# An antibody Fv against peptidyl-tRNA hydrolase

## The starting interface

The starting design was an antibody Fv seated on peptidyl-tRNA hydrolase, across a helix and the neighbouring strands. All structures and binding effects here were predicted, and experiments might show otherwise.

Target sequence: MKQVILIRRDLKMRRGKEIAQGSHASMTFLINRMRSLPSNDTEIMLNLKAVELQWIAKGMAKVCVKVNSEEELLKCHAAALAEGIESHLIRDSGRTEFDGVPTLTACALGPDDPERIDRITGELTLY

Starting design: VH: QVQLVQSGAEVKKPGASVKVSCKAFGYEFEYYLLHWVRQAPGQGLEWVGWILPAAGFTNYAQKFQGRVTMTRDTSISTAYMELSRLRSDDTAVYYCARQDESFGALDIWGQGTMVTVSS VL: DIQMTQSPSSVSASVGDRVTIACRASESITEGLNWYQQRPGKAPQLLIYAASKLQSGVPSRFSGSGSGTDFTLTINSLQPEDFATYYCQQSYTYPRTFGGGTKLEIK

Folding the sequences together gives this model.
């Protein structure tokens, strides 16, 4: 099982920014599910997919690839959603960068079966 | 309170077009797939297609390719489905529905829009 | 396209009964199966996703099981409000396809 992180290299973000955006993307499937649950005590019961449990148990493999446009990022996002694969876009507010314009910077696909993810991102260049 | 609210019932003649609207509330409309599903009277559910509002990307069932157009206005969080060259067998309730982020299920549905095609 | 076959097409049962509805896919869909309830004159509502996971707010008397090609929806203590039509739907691939529905009538 793997998770694939897509980084918009055309934005020429500093390395630290790219790492922060990728880290946010990687975590989002968990955080969003936690937020969607009733808040009570100090415990949350998450529903995880079998592929996600396998990914957690086997070392949480991640692959980073680059995309060169917002359109390319959104194509991957749409294709993943269409296949029932987790896909979470990261939008930077633009407050400190991008001339104040909210900007899509990254996306994470999965964790899921590598063969399913490769149909979407398999031709993208490793980063 | 996540919800989808659709436009009202329509009566059309064969050969006309219809445009149904679906306004989203309470979630980030742009980044979820929004599906259209129809149900003819007394019949089951039939998938028409989806749109990703952020980019306007669409995917249509082959049966509707060339007759359906899905669009959106992100400034008012509203999706549209237009079906052209209407036939009597297009008479149905048309639903919009949001796809869940994680599991591919349709977790929020609009109330439906009845489209009646009669001569 | 993946064909979804539901059985029975209708069932008549009494309050308190246990009812089981079957859904079969023409090829493996893993756990990519959802169940919807449609009450008369209303939009469908999600009951079960990923074959067996309850949607938030759905009573625990509903359960789903199965993987691959054979799936079931079970209602363990039928209530008057469960009078509805139930649809399975695969979310494994496109086009999305639905079962033909099972109409549950309360005696």
């Amino acid at each position: 099982m793997k998770q694939v992180i897509l980084i918009r290299r055309d934005l020429k973000m500093r390395r630290g920014k790219e790492i922060a955006q990728g880290s946010h993307a990687s975590m989002t499937f968990l955080i969003n599910r936690m937020r969607s649950l009733p808040s009570n005590d100090t415990e949350i019961m998450l529903n995880l997919k079998a592929v996600e449990l396998q990914w957690i148990a086997k070392g949480m493999a991640k692959v980073c690839v680059k995309v060169n446009s917002e359109e390319e990022l959104l194509k991957c996002h749409a294709a993943a959603l269409a296949e029932g694969i987790e896909s979470h876009l990261i939008r930077d507010s633009g407050r400190t960068e991008f001339d104040g314009v909210p900007t899509l910077t990254a996306c994470a696909l999965g964790p899921d079966d590598p063969e399913r993810i490769d149909r979407i991102t398999g031709e993208l260049t490793l980063y | 309170q996540v919800q989808l609210v659709q436009s009202g019932a329509e009566v059309k003649k064969p050969g006309a077009s219809v445009k149904v609207s679906c306004k989203a509330f309470g979630y980030e409309f742009e980044y979820y797939l929004l599906h259209w599903v129809r149900q003819a009277p007394g019949q089951g559910l039939e998938w028409v297609g989806w749109i990703l509002p952020a980019a306007g990307f669409t995917n249509y069932a082959q049966k509707f390719q060339g007759r359906v157009t899905m669009t959106r206005d992100t400034s008012i969080s509203t999706a549209y489905m237009e079906l052209s060259r209407l036939r009597s067998d297009d008479t149905a309730v048309y639903y919009c529905a949001r796809q869940d982020e994680s599991f591919g299920a349709l977790d929020i549905w609009g109330q439906g829009t009845m489209v009646t095609v009669s001569s | 396209d993946i064909q979804m076959t539901q059985s029975p097409s209708s069932v008549s049962a009494s309050v308190g009964d246990r009812v089981t509805i079957a859904c079969r896919a023409s090829e493996s869909i893993t756990e990519g199966l959802n169940w919807y309830q449609q009450r008369p004159g209303k939009a469908p509502q999600l009951l079960i996703y990923a074959a067996s996971k309850l949607q938030s707010g759905v009573p625990s008397r509903f359960s789903g099981s199965g993987s691959g090609t054979d799936f079931t929806l079970t209602i363990n203590s039928l209530q008057p409000e469960d009078f509805a039509t139930y649809y399975c739907q695969q979310s494994y691939t496109y086009p999305r396809t639905f079962g033909g529905g099972t109409k549950l009538e309360i005696k």

Numbering runs sequentially along each chain, not by an antibody scheme. Heavy CDR-H2 lay along the target helix from Leu74 to Ala82, while heavy Tyr31 reached target Leu89, Arg91 and Leu104 on the strands. CDR-H3 met target Arg33, Lys49, Glu86 and His88, and the light chain touched target Asn47 and Ala82. Each step mutated the best design so far, called the parent.

## The heavy loops across the helix and strands

Step 1 changed heavy tryptophan 50 to methionine, heavy phenylalanine 103 to glutamine and light tyrosine 92 to aspartate, and was predicted to destabilize the complex greatly. In the parent, heavy Trp50 had rested on target Ala82, heavy Phe103 had covered target Arg33 and Lys49, and light Tyr92 had grazed target Glu83. Losing aromatic surface may have hurt, but the variant could not be placed reliably.

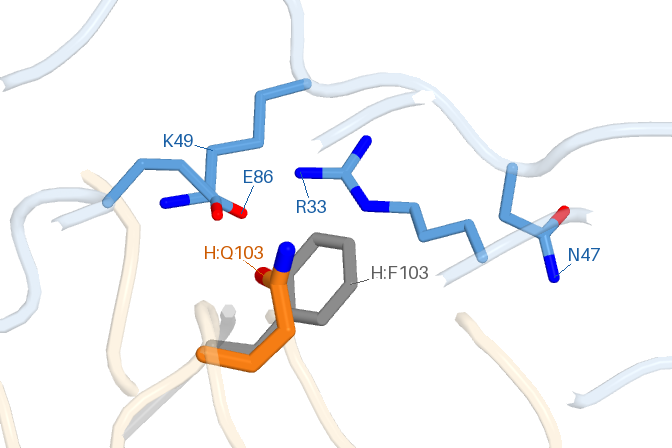
Heavy phenylalanine 103 (gray) to glutamine (orange), overlaid on the parent's pose, with target Arg33, Asn47, Lys49 and Glu86 in blue. Dashes in these pictures mark polar contacts in a single prediction; a bond that most other predictions lack is treated as absent in the text.

Step 2 took heavy tyrosine 31 to asparagine and heavy serine 102 to tyrosine. A large destabilization was predicted. Besides removing the ring that covered the strands, it replaced a serine hydrogen-bonded to target Arg33, Glu86 and, through backbone, Lys49. Tyrosine may have crowded that polar site, though the pose was uncertain.

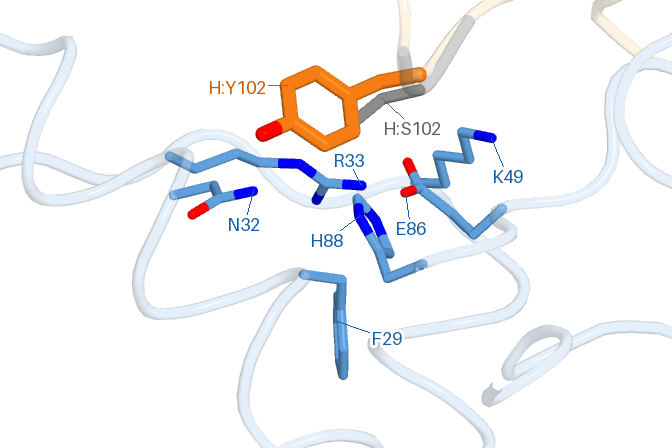
Heavy serine 102 to tyrosine, with target Arg33, Lys49, Glu86 and His88.

In step 3, heavy leucine 33 to tyrosine, heavy tryptophan 50 to arginine and light tyrosine 92 to arginine were predicted to destabilize the complex severely. Heavy Leu33 and Trp50 had covered target Leu81 and Ala82, a nonpolar patch probably ill suited to charged or polar groups. No dependable structure emerged to test this.

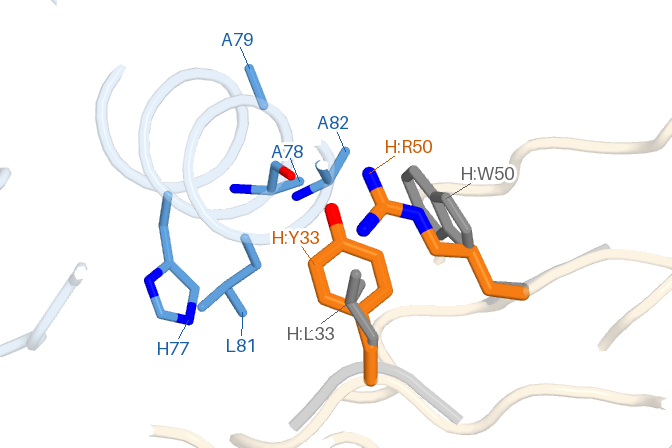
Heavy tryptophan 50 to arginine and leucine 33 to tyrosine, overlaid on the parent's pose near target Ala78, Leu81 and Ala82.

Step 4 combined heavy tyrosine 31 to phenylalanine, alanine 55 to leucine and phenylalanine 57 to tyrosine, and was predicted to destabilize the complex. Heavy Phe31 lost the hydrogen bond to target Arg91 but reached Leu74, and heavy Leu55 gained target Lys75. However, heavy Tyr57 left target Leu74 and heavy Leu52 left target His77, suggesting that a bulkier CDR-H2 fitted the helix less well.

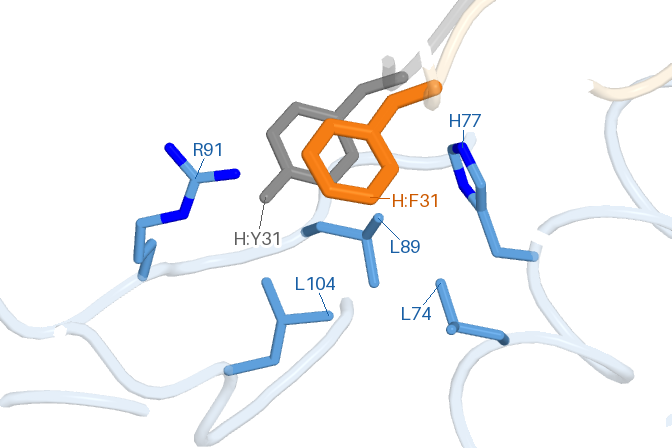
Heavy tyrosine 31 to phenylalanine, with target Leu74, His77, Leu89 and Arg91.

Step 5, heavy tyrosine 31 to leucine with light tyrosine 92 to asparagine, left predicted stability about the same. Heavy Leu31 kept only the backbone hydrogen bond to target His77, light Asn92 made no lasting contact, and heavy Glu101 lost its bond to target His88. The contacts did not explain this tolerance, and the parent stayed.

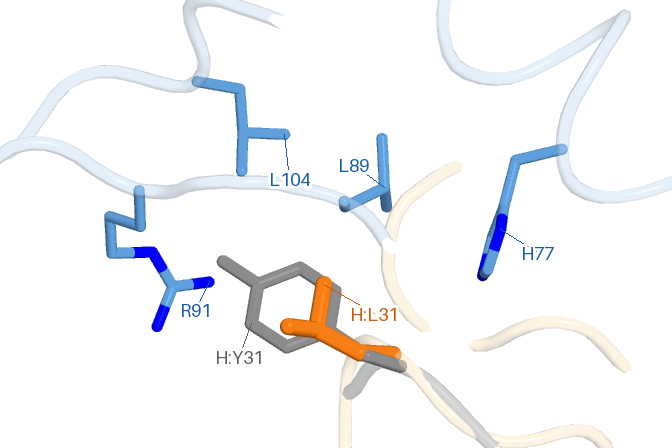
Heavy tyrosine 31 to leucine, with target His77, Leu89, Arg91 and Leu104.

Step 6 changed heavy leucine 52 to valine, which was predicted to destabilize the complex sharply. The leucine had sat against target His77 and Ala78. Valine is shorter and branches nearer the backbone, so it probably could not fill that space, although its placement was unresolved.

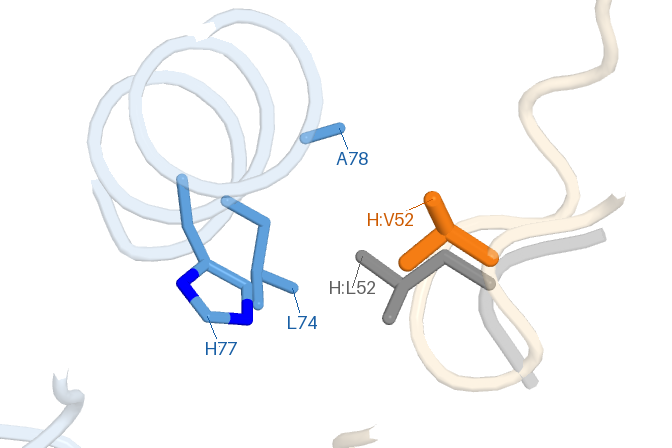
Heavy leucine 52 to valine, with target Leu74, His77 and Ala78.

## Around CDR-H3

For step 7, heavy serine 102 to phenylalanine and phenylalanine 103 to valine, the prediction was strong destabilization. The pair removed a hydrogen-bonding hydroxyl and the ring lying against target Arg33 and Lys49. Either loss could have mattered, and the variant had no trustworthy pose.

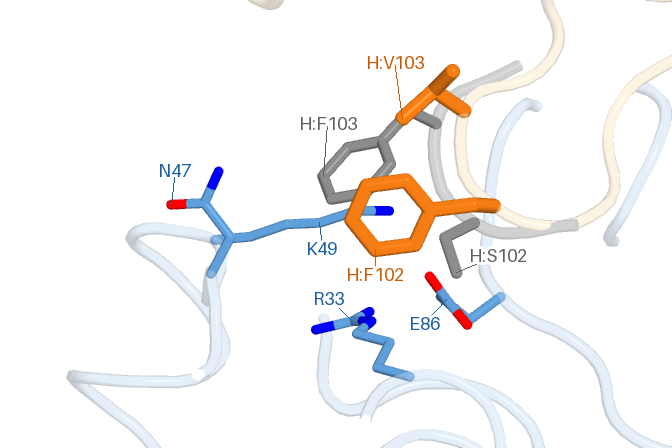
Heavy serine 102 to phenylalanine and phenylalanine 103 to valine, with target Arg33, Lys49 and Glu86.

Step 8 changed heavy glutamate 101 to asparagine, was predicted to stabilize the complex greatly, and gave the new parent. The glutamate had hydrogen-bonded to target Asn32 and His88. Asparagine instead leaned on target Leu81 and formed a backbone-to-backbone hydrogen bond with Ser87. Heavy Trp50, Phe57 and Ser102 also gained packing against target Ala78, Glu71 and Glu86, respectively. A shorter, neutral residue may have let the loop settle against the strand near that acidic Glu86.

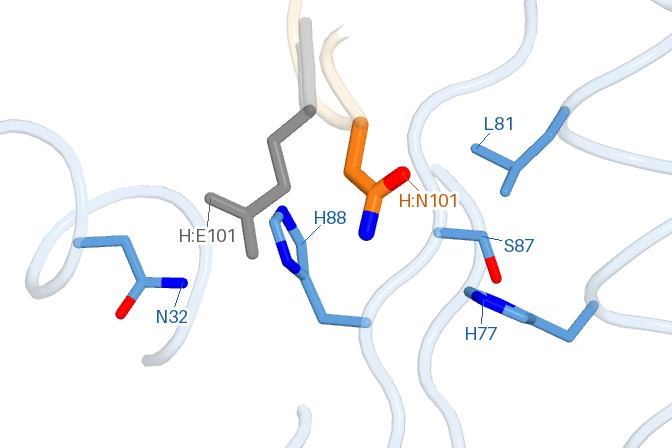
Heavy glutamate 101 to asparagine, with target Asn32, Leu81, Ser87 and His88.

Step 9 took heavy alanine 55 to threonine, heavy serine 102 to asparagine and light threonine 93 to serine. Together they were predicted to destabilize the complex markedly. The original residues had, respectively, touched target Leu74, hydrogen-bonded to Glu86 and Lys49, and hydrogen-bonded to Glu83. Without a reliable pose, no single mutation could be blamed.

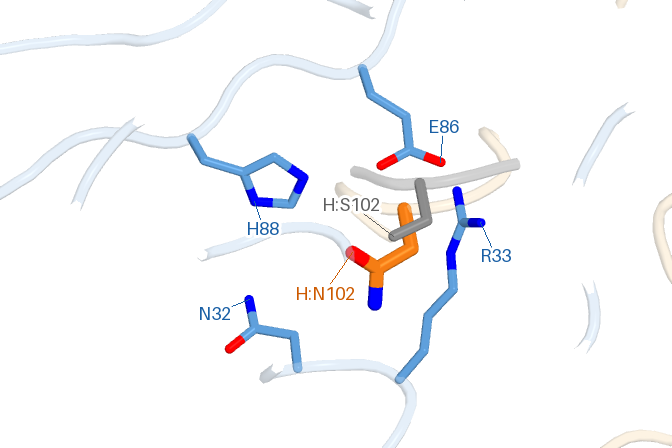
Heavy serine 102 to asparagine, with target Asn32, Arg33, Glu86 and His88.

## The light loops and the target helix

Step 10, light tyrosine 92 to phenylalanine and arginine 96 to glutamate, was predicted to stabilize the complex, and both mutations were carried forward. Light Phe92 kept the packing and backbone hydrogen bond that tyrosine by then made with target Arg116. Light Glu96 gave up arginine's bonds to the backbone of target Leu81 and Ala82, and heavy Tyr31 lost its bond to target Arg91. These contacts left the gain unexplained.

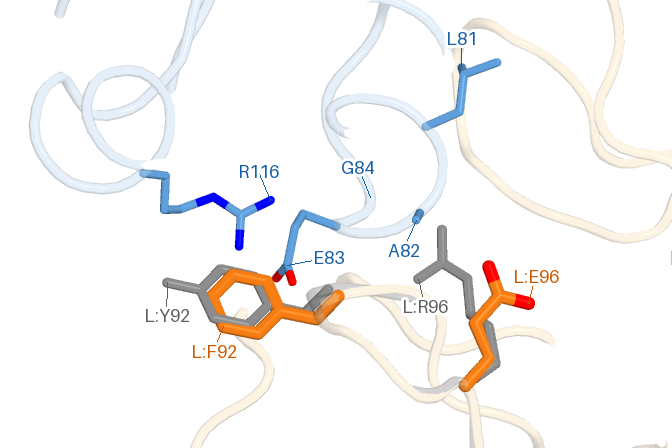
Light tyrosine 92 to phenylalanine and arginine 96 to glutamate, with target Leu81, Ala82 and Arg116.

Step 11 changed light lysine 53 to phenylalanine, tyrosine 94 to serine and glutamate 96 back to arginine. Stabilization was predicted, and this became the parent. In CDR-L2, Phe53 extended the contact with target Asn47 to Leu48. Light Ser94 hydrogen-bonded to target Glu83 and the Ala82 backbone, where tyrosine had only brushed, and light Arg96 recovered its bonds. The helix end plausibly welcomed these donors, but individual contributions were not separated.

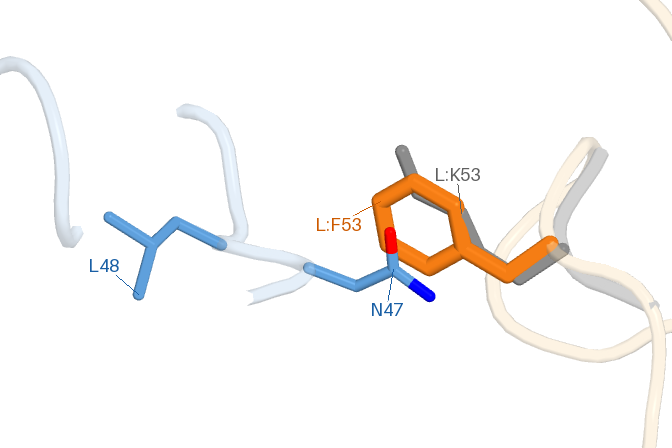
Light lysine 53 to phenylalanine, with target Asn47 and Leu48.

In step 12, heavy leucine 33 to valine and leucine 52 to asparagine were predicted to destabilize the complex greatly. Between them, the leucines had covered target Leu74, His77, Ala78 and Leu81. The pose was uncertain, but as in step 6, shortened nonpolar reach was a likely cause.

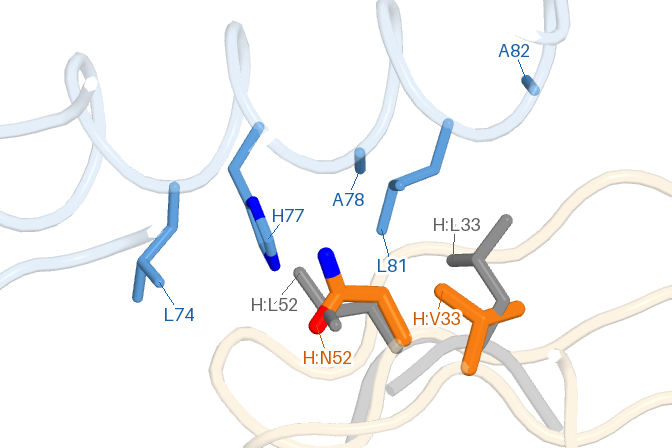
Heavy leucine 52 to asparagine and leucine 33 to valine, overlaid on the parent's pose near target Leu74, His77, Ala78 and Leu81.

Step 13 paired light phenylalanine 92 to tryptophan with light serine 94 to leucine. Predicted stability hardly moved, and the parent was kept. Light Trp92 lay against target Arg116 without the backbone bond, light Leu94 traded hydrogen bonds for packing on target Ala82, and heavy Tyr31 left target Leu74. Added nonpolar surface may have offset the losses.

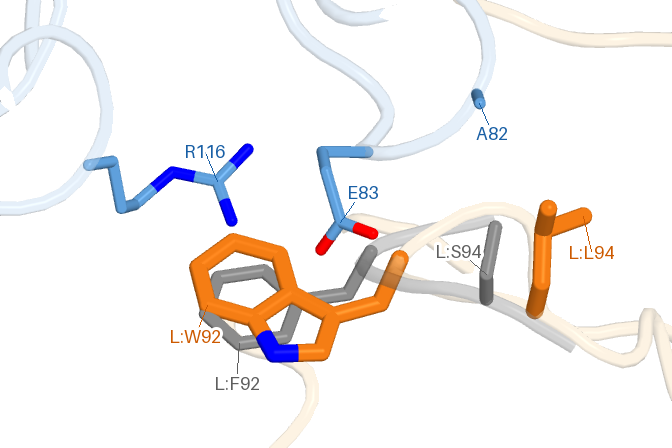
Light phenylalanine 92 to tryptophan and serine 94 to leucine, with target Ala82, Glu83 and Arg116.

Step 14 changed heavy phenylalanine 57 to asparagine, heavy asparagine 101 to threonine and light phenylalanine 92 to tryptophan, and was predicted to destabilize the complex. Heavy Asn57 merely grazed target Ala78, whereas the ring had covered Glu71, Leu74 and Lys75. Heavy Thr101 retained target Leu81 but lost the Ser87 bond. Light Trp92 preserved the contacts with target Arg116, making the heavy mutations the likelier cause.

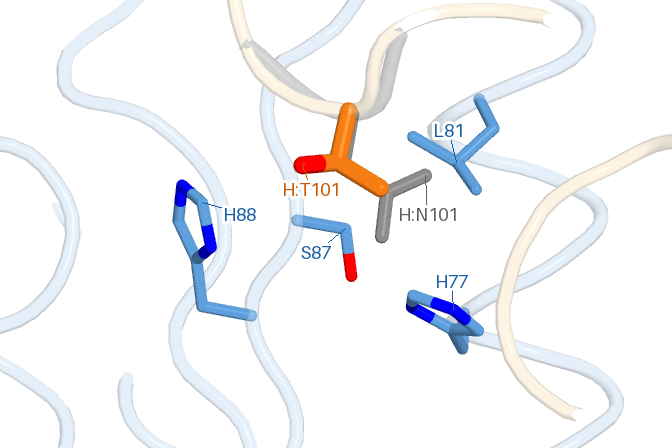
Heavy asparagine 101 to threonine, with target His77, Leu81, Ser87 and His88.

## The rim of the interface

Step 15, light glutamate 31 to aspartate, was predicted to be roughly neutral and was not kept. In CDR-L1, a glancing contact with target Ala50 became a hydrogen bond to its backbone, perhaps worth little in competition with water.

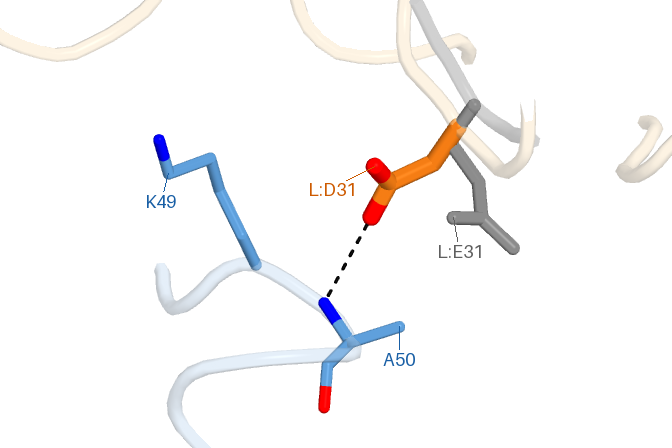
Light glutamate 31 to aspartate, with target Lys49 and Ala50.

Step 16 took heavy glycine 104 to alanine and light phenylalanine 92 to tyrosine, with no appreciable change in predicted stability. The new methyl met target Gly84, where glycine had made no steady contact, while heavy Tyr31 lost target Leu74. Light Tyr92 still held target Arg116. Neither mutation was retained.

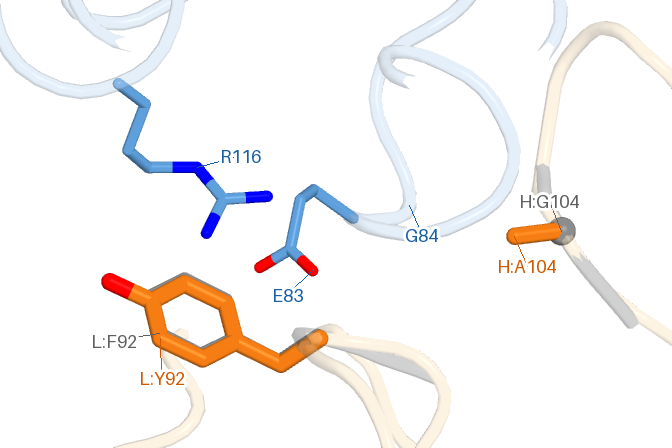
Light phenylalanine 92 to tyrosine and heavy glycine 104 to alanine, with target Glu83, Gly84 and Arg116.

Step 17 changed light phenylalanine 92 to tyrosine alone. The complex was predicted to be about as stable, so the parent stood. Both residues made the same contacts with target Arg116, suggesting that the hydroxyl mattered little.

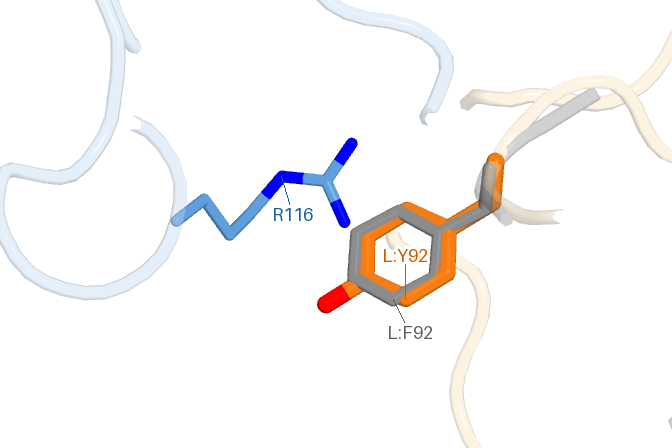
Light phenylalanine 92 to tyrosine, with target Arg116.

## The whole interface

The best design came from step 11 and was predicted to form a far more stable complex than the start. It carried heavy Asn101 and light Phe53, Phe92 and Ser94.

Final design: VH: QVQLVQSGAEVKKPGASVKVSCKAFGYEFEYYLLHWVRQAPGQGLEWVGWILPAAGFTNYAQKFQGRVTMTRDTSISTAYMELSRLRSDDTAVYYCARQDNSFGALDIWGQGTMVTVSS VL: DIQMTQSPSSVSASVGDRVTIACRASESITEGLNWYQQRPGKAPQLLIYAASFLQSGVPSRFSGSGSGTDFTLTINSLQPEDFATYYCQQSFTSPRTFGGGTKLEIK

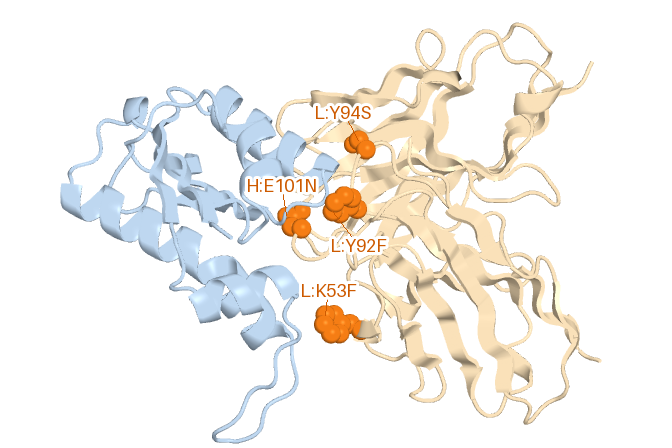
The final complex, with the target pale blue, the binder pale orange and side chains differing from the start as orange spheres.

The predictions favored nonpolar cover for the target helix from Leu74 to Ala82, supplied by heavy Leu33, Trp50, Leu52 and Phe57, though only Leu52 was tested alone. In CDR-H3 they most clearly favored asparagine over glutamate at 101, with its backbone paired to target Ser87, alongside a small polar Ser102 and an aromatic Phe103. On the light chain, Phe53 and the donors Ser94 and Arg96 were favored as a group, while phenylalanine and tyrosine served equally at 92. Heavy 31 and light 31 and 94 tolerated some variation. The predictions argued against shortening heavy Leu52 and, from combined mutations only, against polar or charged replacements over the helix, larger residues at heavy 102, and losing the ring at heavy 103.